# Mutating an antibody Fv against a Rhodococcus STAS domain protein

The target was a STAS domain-containing protein from Rhodococcus. Its site combined a largely hydrophobic helical face, bearing an arginine and a glutamine, with neighboring loops.

Target sequence: MESYTPSYAVLRLAGELDMGQRVELVHALDRLLLVGTDIHVDLSGVTFMSSGVANAVVDAAGRGNNRIRLFAPTRAVSMIFQALGASELIAGDATSTADALGA

Starting Fv: VH: QVQLKQSGPGLVQPSQSLSITCTVSGFSLTEYFVHWVRQSPGKGLEWLGVILVNGNTLYNTPFTSRLSINKDNSKSQVFFKMNSLQSNDTAIYYCARSNVFKGDPEDYWGQGTLVTVSA VL: DILLTQSPVILSVSPGERVSFSCRASQSVSNLLHWYQQRTNGSPRLLIKYASTLMDGIPSRFSGSGSGTDFTLSINSVESEDIADYYCQQDYQVNATFGAGTKLELK

Structure prediction before any mutation:
Amino acid sequence: MESYTPSYAVLRLAGELDMGQRVELVHALDRLLLVGTDIHVDLSGVTFMSSGVANAVVDAAGRGNNRIRLFAPTRAVSMIFQALGASELIAGDATSTADALGA
Amino acid sequence: QVQLKQSGPGLVQPSQSLSITCTVSGFSLTEYFVHWVRQSPGKGLEWLGVILVNGNTLYNTPFTSRLSINKDNSKSQVFFKMNSLQSNDTAIYYCARSNVFKGDPEDYWGQGTLVTVSA
Amino acid sequence: DILLTQSPVILSVSPGERVSFSCRASQSVSNLLHWYQQRTNGSPRLLIKYASTLMDGIPSRFSGSGSGTDFTLSINSVESEDIADYYCQQDYQVNATFGAGTKLELK
Repeated sequence: MESYTPSYAVLRLAGELDMGQRVELVHALDRLLLVGTDIHVDLSGVTFMSSGVANAVVDAAGRGNNRIRLFAPTRAVSMIFQALGASELIAGDATSTADALGA
Repeated sequence: QVQLKQSGPGLVQPSQSLSITCTVSGFSLTEYFVHWVRQSPGKGLEWLGVILVNGNTLYNTPFTSRLSINKDNSKSQVFFKMNSLQSNDTAIYYCARSNVFKGDPEDYWGQGTLVTVSA
Repeated sequence: DILLTQSPVILSVSPGERVSFSCRASQSVSNLLHWYQQRTNGSPRLLIKYASTLMDGIPSRFSGSGSGTDFTLSINSVESEDIADYYCQQDYQVNATFGAGTKLELK
């Protein structure tokens, strides 16, 4: 999404994200959180994400008072966040996050 | 040895419910996701949904209103239920496991359950 | 949904010949394309994950290649036990989709 004002930041991720990328990702998220805008994380290029990296994103979202939103996750990444109980971070995903407990 | 063994009915009346039990061995439902996929002459192989290690589910959009997947980790069983069957739901239904935490797609499949919905 | 188009519909070959199966995606799926074998009355069997990674226990005569939209499964010397239907699957999207399959048969 393009904005004509600096109302949010975009962080684009790609490739395989394992523990070797965790530190740099956390630093990037923390720097963006200091700006004070909403942060949109584009996951469309991410082919794999370890549970450790996904947990780090969840932790950063908690520090940011829900200013972090995740966009366009692949199947595998979407399932990781669902398995962590953090599906509310996913924006624009048509999955039903309530179905595991309310079906 | 990894196995997924399916039970359930062969013939179902229109508008009835379908229930299939997938009993797994050689792995734990706390470590692997279980998917459901059906195969029909009209639509081929079609992904229906998945139950995750924490019990959360994802369903293919057309099925969200009538599909329910549950499990019992201690019994190593996954339960598939689909309501309001019609003749175009006639298919072979499979359960299949995956370990998305290690990047593995559906690597082991059950034997399949043929479900025929009478016209 | 991402459409996977497999070609040809049927491959008729003699034992020992090399064969190739095509799978074309309607949009890029990166390397998130997997190949399955299904023998008559059997369940799907995962052969290759991530376009080119051979699963344990699968004979080395099987190989896979491609990325993005164009993918190929190859058998470098067909054996009678390879007679089956072959399917590609993408799991780039949550709604994973399959191709319609290619049937391998002996002449």

All structures and binding effects described here came from computation, and none was measured. H: and L: mark the binder's heavy and light chains, each numbered sequentially; unprefixed residues are the target's. Each candidate was built on, and compared with, the best design so far, the incumbent.

## H:H35->F, H:G55->M, H:E106->Y

H:H35 in CDR-H1 hydrogen-bonded to R75 and packed against M79, H:E106 in CDR-H3 formed a salt bridge with R75, and H:G55 had no steady contact. The candidate was far less likely to bind, by the model, and gave no reliable pose. Removing two polar partners of R75 was a plausible cause.

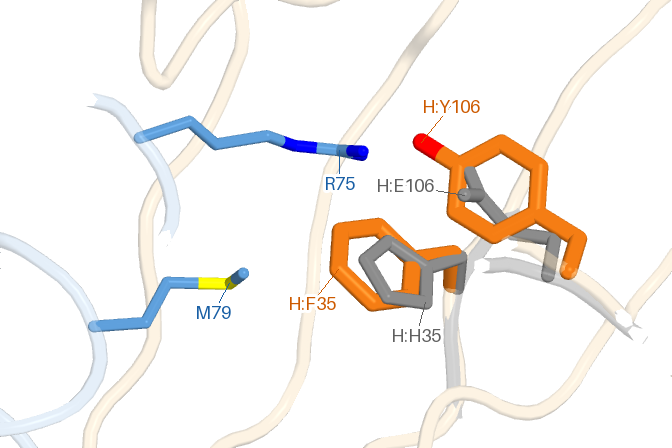
H:H35->F and H:E106->Y near R75 and M79, overlaid on the earlier pose, with old side chains gray, new ones orange and target residues blue. Throughout, dashed lines are the polar contacts of just the one model drawn; the description keeps to bonds found in a majority of the models.

## H:F33->L, H:L52->N, H:L58->F, L:Y92->D

The three heavy-chain residues covered M79 and, between them, Q82 and A83. L:Y92 in CDR-L3 lay against T74 and hydrogen-bonded to the backbones of S44 and R75. The set was predicted to be strongly deleterious. No trustworthy pose emerged, perhaps because hydrophobic packing was disturbed on both chains.

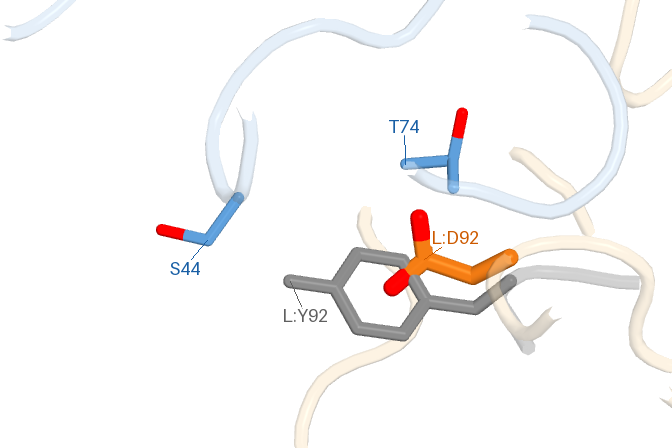
L:Y92->D near S44 and T74, overlaid on the earlier pose.

## L:D91->Y

L:D91 in CDR-L3 packed against R75 and formed a salt bridge with it. Tyrosine was computed to be highly unfavorable, leaving the placement uncertain. In this background, the ring apparently could not make up for the lost charge pair.

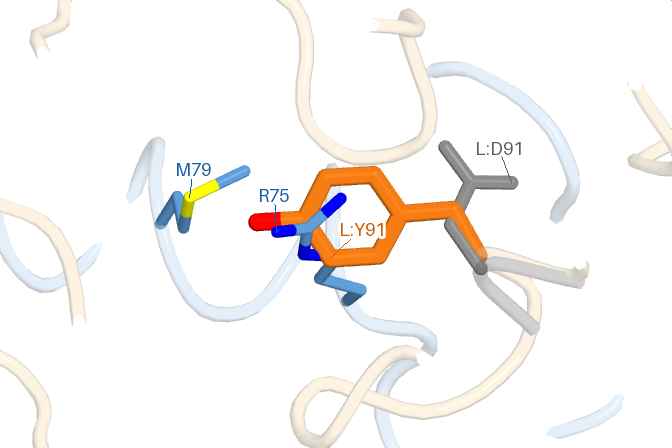
L:D91->Y near R75 and M79, overlaid on the earlier pose.

## H:H35->W, H:L52->S, H:N54->L

H:H35 contacted R75 and M79. In CDR-H2, H:L52 touched M79, Q82 and A83, while H:N54 hydrogen-bonded to the backbones of the latter two. By the model, this candidate was much less likely to bind, and it docked without confidence. Lost hydrogen bonds, reduced packing or tryptophan's bulk could each have contributed.

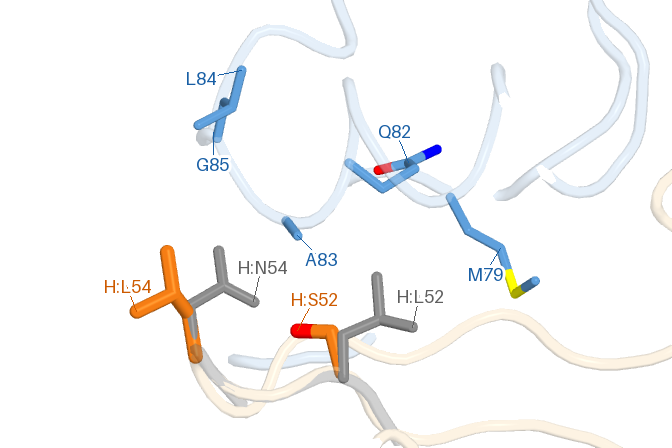
H:N54->L and H:L52->S near M79, Q82 and A83, overlaid on the earlier pose.

## H:V100->L, H:F101->G, L:Q89->H, L:Q93->Y

In CDR-H3, H:V100 rested on A76, M79 and I80, and H:F101 on S51 and I80. Both glutamines only grazed R75. The mutations were predicted to be severely deleterious, with no dependable pose. Stripping the ring from I80 was one suspect, though it was not tested alone.

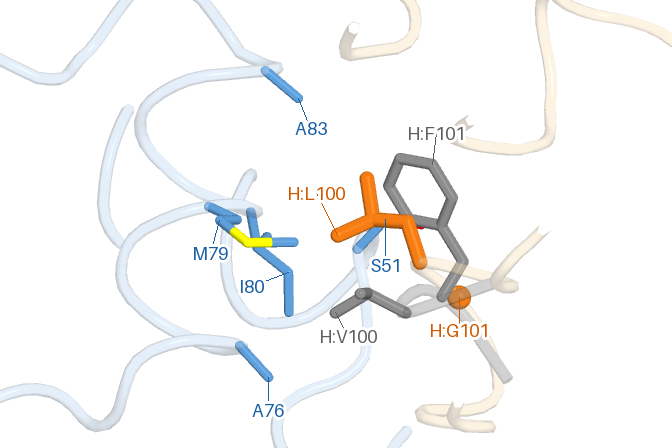
H:V100->L and H:F101->G with S51, A76, M79 and I80.

## H:L52->V

The CDR-H2 leucine spanned M79, Q82 and A83. Shortening it was predicted to be neutral, and the incumbent stayed. Valine kept Q82 and A83 but lost M79, which several neighbors probably covered well enough.

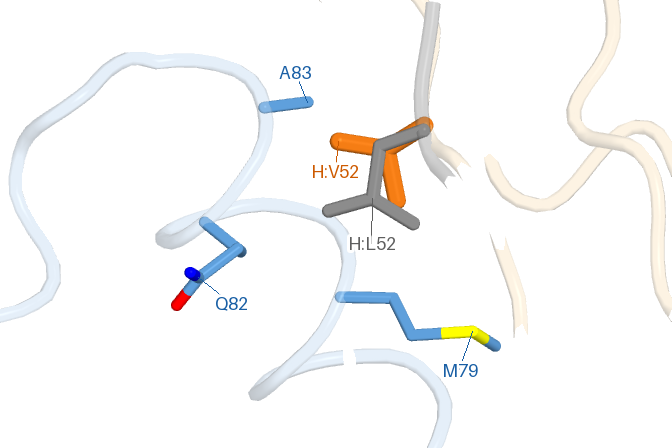
H:L52->V with M79, Q82 and A83.

## H:N56->I, H:L58->V, L:D91->S, L:Y92->Q

In CDR-H2, H:N56 hydrogen-bonded to the Q82 backbone and H:L58 lay on M79 and Q82. L:D91 paired with R75, and L:Y92 engaged S44, T74 and R75. The combination was computed to be very unfavorable. Without a credible pose, the effects at Q82 and R75 could not be separated.

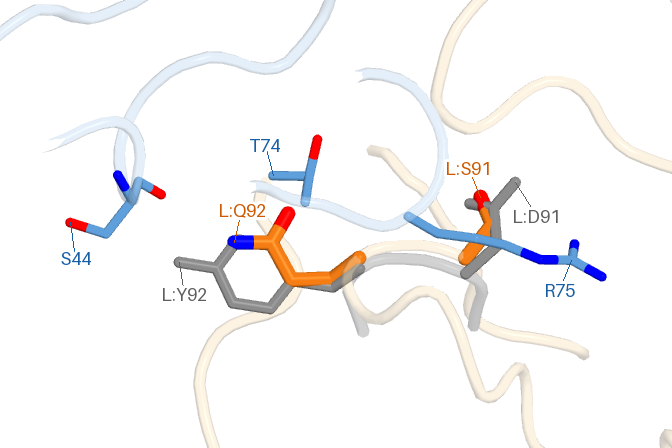
L:Y92->Q and L:D91->S near S44, T74 and R75, overlaid on the earlier pose.

## L:D91->G

This mutation removed the side chain that formed the light chain's salt bridge to R75. The model made the candidate far less likely to bind and could not place it confidently. Glycine offered the arginine neither charge nor packing, and may also have loosened the loop.

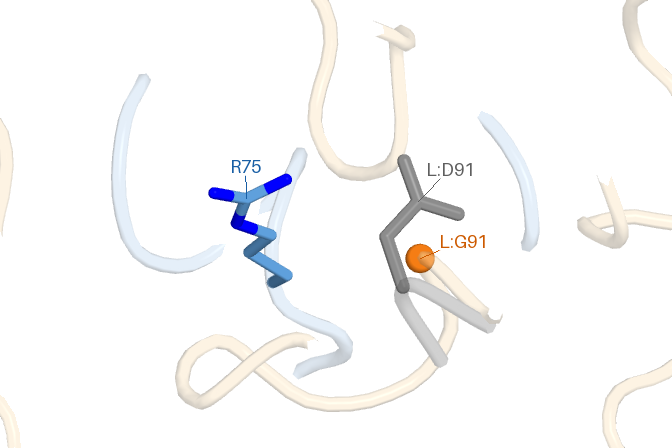
L:D91->G near R75, overlaid on the earlier pose.

## H:L52->Y

Here an aromatic ring replaced the leucine lying against M79, Q82 and A83. It was predicted to be strongly deleterious, and no convincing pose remained. Since valine had been tolerated, the ring was probably too large for this spot.

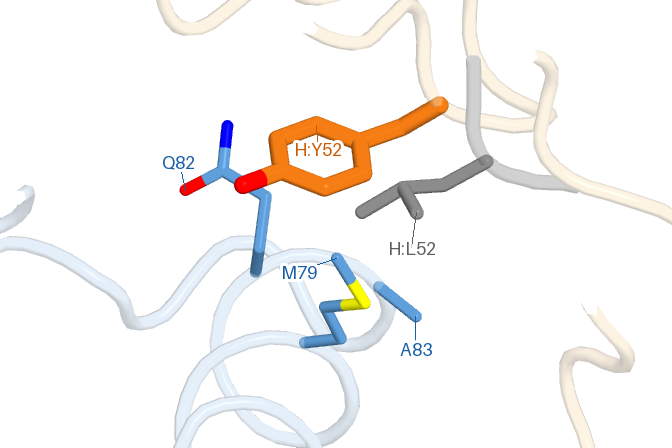
H:L52->Y with M79, Q82 and A83.

## H:G103->K, L:L32->M, L:N95->D

H:G103 in CDR-H3 just brushed F48, L:L32 in CDR-L1 packed against T47 and T74, and L:N95 had no steady partner. The set was computed to be favorable and became the incumbent.

H:K103 formed a salt bridge with E16 and lay against F48. L:M32 kept both threonines, and L:D95 still made no lasting contact. Elsewhere, H:L58 gained S78, while H:W47 lost R75 and L:V94 lost T95. The lysine's reach to an unpaired acid was an appealing explanation, but no candidate isolated it.

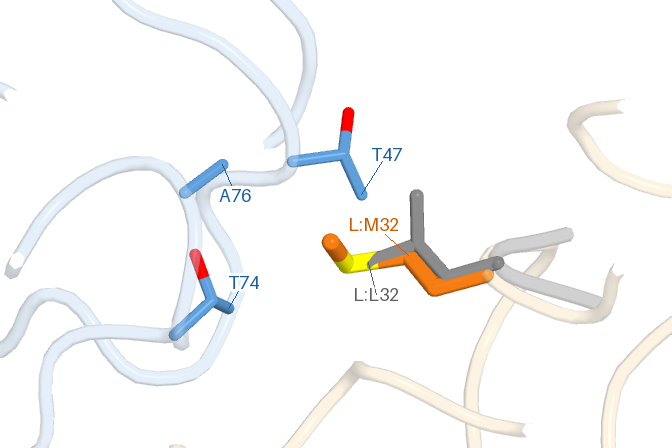
L:L32->M with T47, T74 and A76.

## L:S30->L

L:S30 in CDR-L1 made only glancing contact with T47. With leucine, the candidate was more likely to bind, by the model, and took over as incumbent. The longer, nonpolar side chain settled against G45 and T47, presumably burying loop surface that serine had left open.

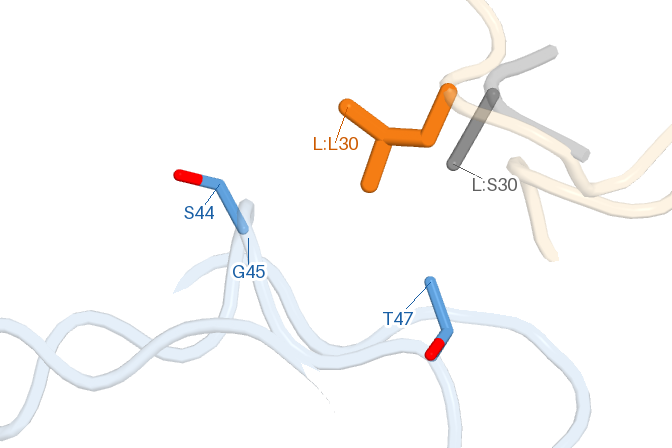
L:S30->L with S44, G45 and T47.

## L:A96->L

The small L:A96 in CDR-L3 sat against R75. Enlarging it was predicted to be deleterious. Leucine still touched R75, which gained packing from H:W47 and a backbone hydrogen bond from L:V94. However, H:V50 and H:L58 lost M79, and H:L58 also lost S78, suggesting that the added bulk shifted CDR-H2 against the helix.

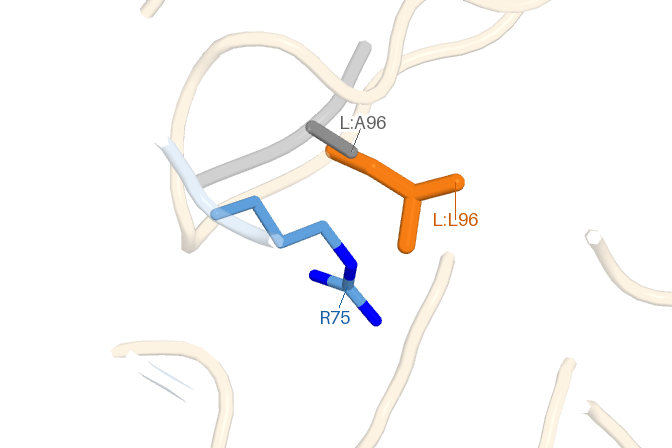
L:A96->L with R75.

## H:N54->P, H:L58->K, L:D91->E, L:Y92->W

H:N54 hydrogen-bonded to the Q82 and A83 backbones, and H:L58 covered S78, M79 and Q82. L:D91 paired with R75, and L:Y92 contacted S44, T74 and R75. The candidate was computed to be highly unfavorable.

L:E91 and L:W92 preserved their predecessors' contacts. Proline touched A83 but could not donate hydrogen bonds, and H:K58 scarcely reached Q82. The damage therefore seemed to lie in CDR-H2.

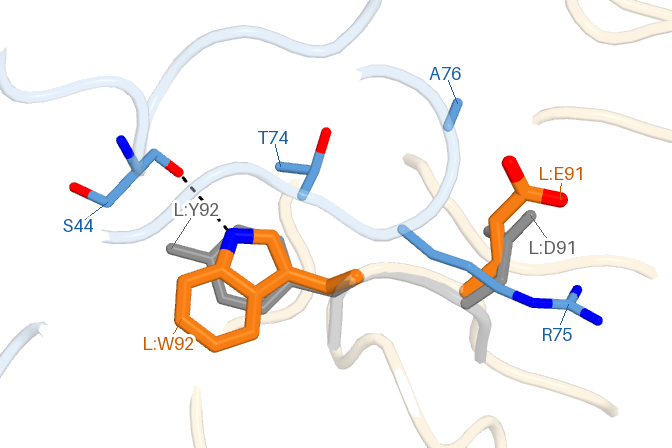
L:Y92->W and L:D91->E with S44, T74, R75 and A76.

## H:L52->V, H:N56->S, H:P105->A, L:D91->Y

H:L52 packed against M79, Q82 and A83, H:N56 bonded to the Q82 backbone, and L:D91 paired with R75. H:P105 in CDR-H3 had no steady contact. Together the mutations were predicted to be beneficial, giving a new incumbent.

H:V52 gave up M79, while L:Y91 packed against both M79 and R75. H:S56 touched and hydrogen-bonded to Q82, and H:A105 remained free of steady contacts. New backbone hydrogen bonds joined H:T57 to Q82 and L:V94 to R75; H:W47 regained R75, and H:L58 lost S78.

The same tyrosine had fared badly alone in the starting design, so its effect evidently depended on context. These companions, or the mutations already carried forward, may have let it fit.

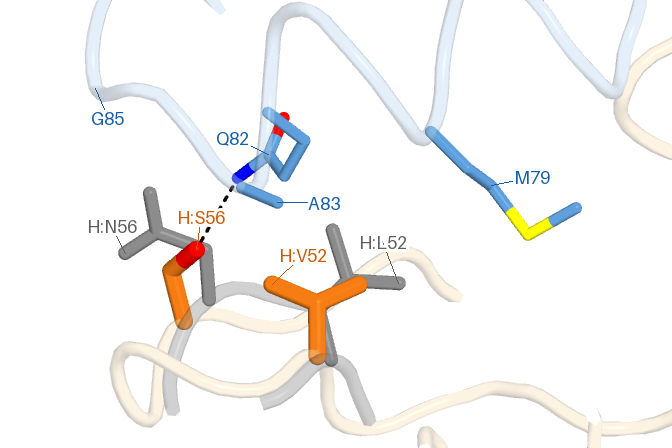
H:L52->V and H:N56->S with M79, Q82 and A83.

## H:F101->L

The CDR-H3 phenylalanine now touched S51, I80 and A83. By the model, leucine left the candidate less likely to bind. It retained S51 and I80 but missed A83, suggesting that this patch needed the ring's breadth.

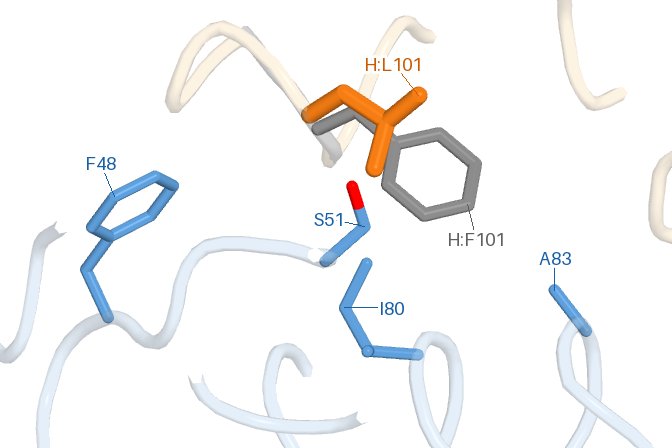
H:F101->L with F48, S51, I80 and A83.

## H:V52->L, H:S56->N, L:M32->V, L:Y91->D

H:V52 touched Q82 and A83, H:S56 bonded to Q82, L:M32 spanned T47 and T74, and L:Y91 lay on R75 and M79. These mutations, three of them reversions, were computed to be strongly unfavorable.

The reverted residues recovered their original contacts, including the salt bridge, but L:V32 missed T74. The H:T57 bond to Q82 disappeared, as did packing by H:V50 on M79 and L:A96 on R75, although L:V94 gained packing on R75. Undoing the earlier gain and shortening the CDR-L1 side chain may both have counted.

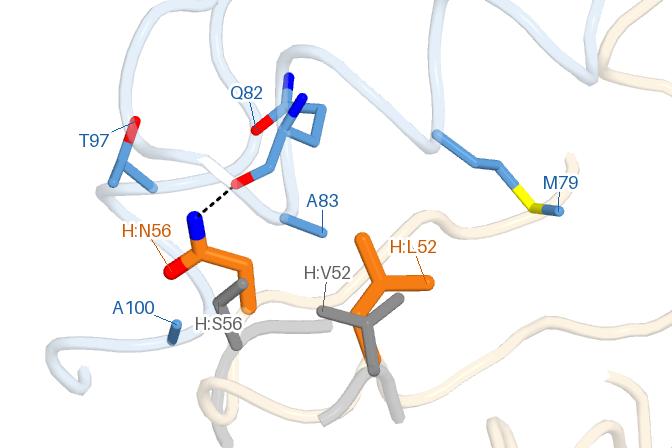
H:V52->L and H:S56->N with M79, Q82 and A83.

## H:V50->Q, H:V52->W, H:E106->Q

The two CDR-H2 valines covered M79, Q82 and A83, while H:E106 by now hardly touched R75. The candidate was predicted to be severely deleterious and had no reliable pose. Tryptophan plausibly crowded the helix, as tyrosine may have done there, though the glutamines could have contributed.

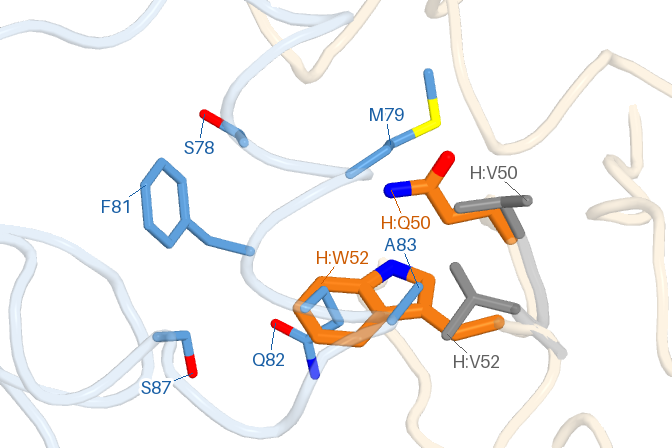
H:V52->W and H:V50->Q near M79, Q82 and A83, overlaid on the earlier pose.

## L:L30->I

L:L30 in CDR-L1 rested on G45 and T47. Its isomer was predicted to be neutral, so leucine stayed. Isoleucine made the same contacts, suggesting that nonpolar bulk mattered more than branching.

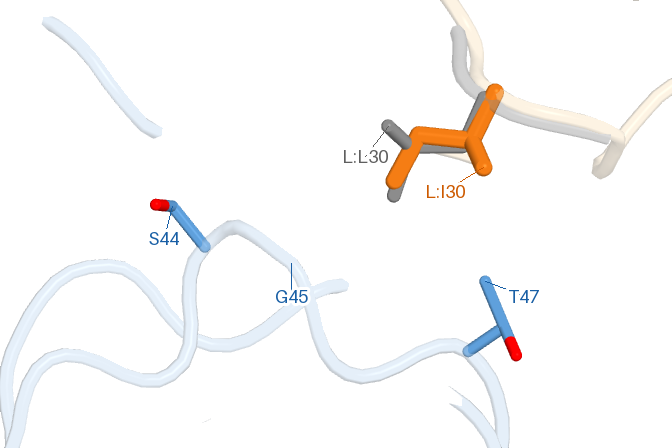
L:L30->I with S44, G45 and T47.

## The final design and what the predictions favored

The best design carried H:L52->V, H:N56->S, H:G103->K, H:P105->A, L:S30->L, L:L32->M and L:D91->Y, along with L:N95->D. By the model, it was far more likely to bind than the starting Fv, and its interface was confidently placed.

Final Fv: VH: QVQLKQSGPGLVQPSQSLSITCTVSGFSLTEYFVHWVRQSPGKGLEWLGVIVVNGSTLYNTPFTSRLSINKDNSKSQVFFKMNSLQSNDTAIYYCARSNVFKKDAEDYWGQGTLVTVSA VL: DILLTQSPVILSVSPGERVSFSCRASQSVLNMLHWYQQRTNGSPRLLIKYASTLMDGIPSRFSGSGSGTDFTLSINSVESEDIADYYCQQYYQVDATFGAGTKLELK

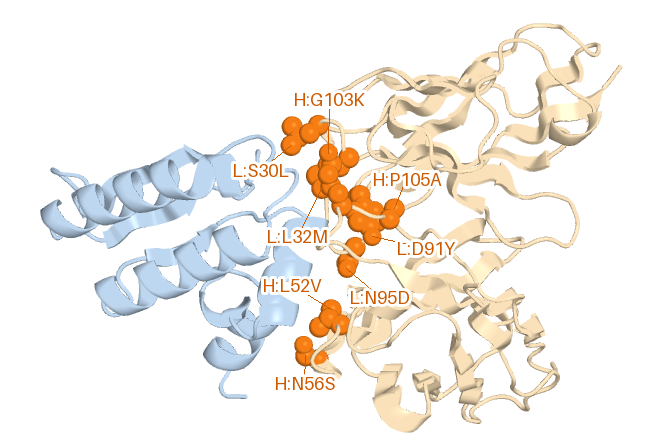
The final complex, with the target pale blue, the binder pale orange and the mutated side chains as orange spheres.

On the helical face, the predictions favored hydrophobic cover for M79, I80 and A83: an aromatic ring at H:101 and a modest aliphatic side chain at H:52, with H:F33, H:V50, H:L58 and H:V100 retained. Around Q82 and A83 they favored small hydrogen-bonding residues, H:N54 and H:S56.

R75 was enclosed by H:H35, H:W47 and CDR-L3, where alanine was preferred to leucine at L:96. Position L:91 worked with aspartate's charge or, in the later background, tyrosine's packing. On the target's loops, the predictions favored leucine or isoleucine at L:30, with L:M32 and L:Y92 reaching T74. H:K103 supplied a positive charge beside E16, although its individual benefit remained untested.

The predictions argued against large aromatics at H:52, extra bulk at L:96, a smaller side chain at H:101, glycine at L:91, and combinations that removed the hydrogen bonds of H:H35 or H:N54.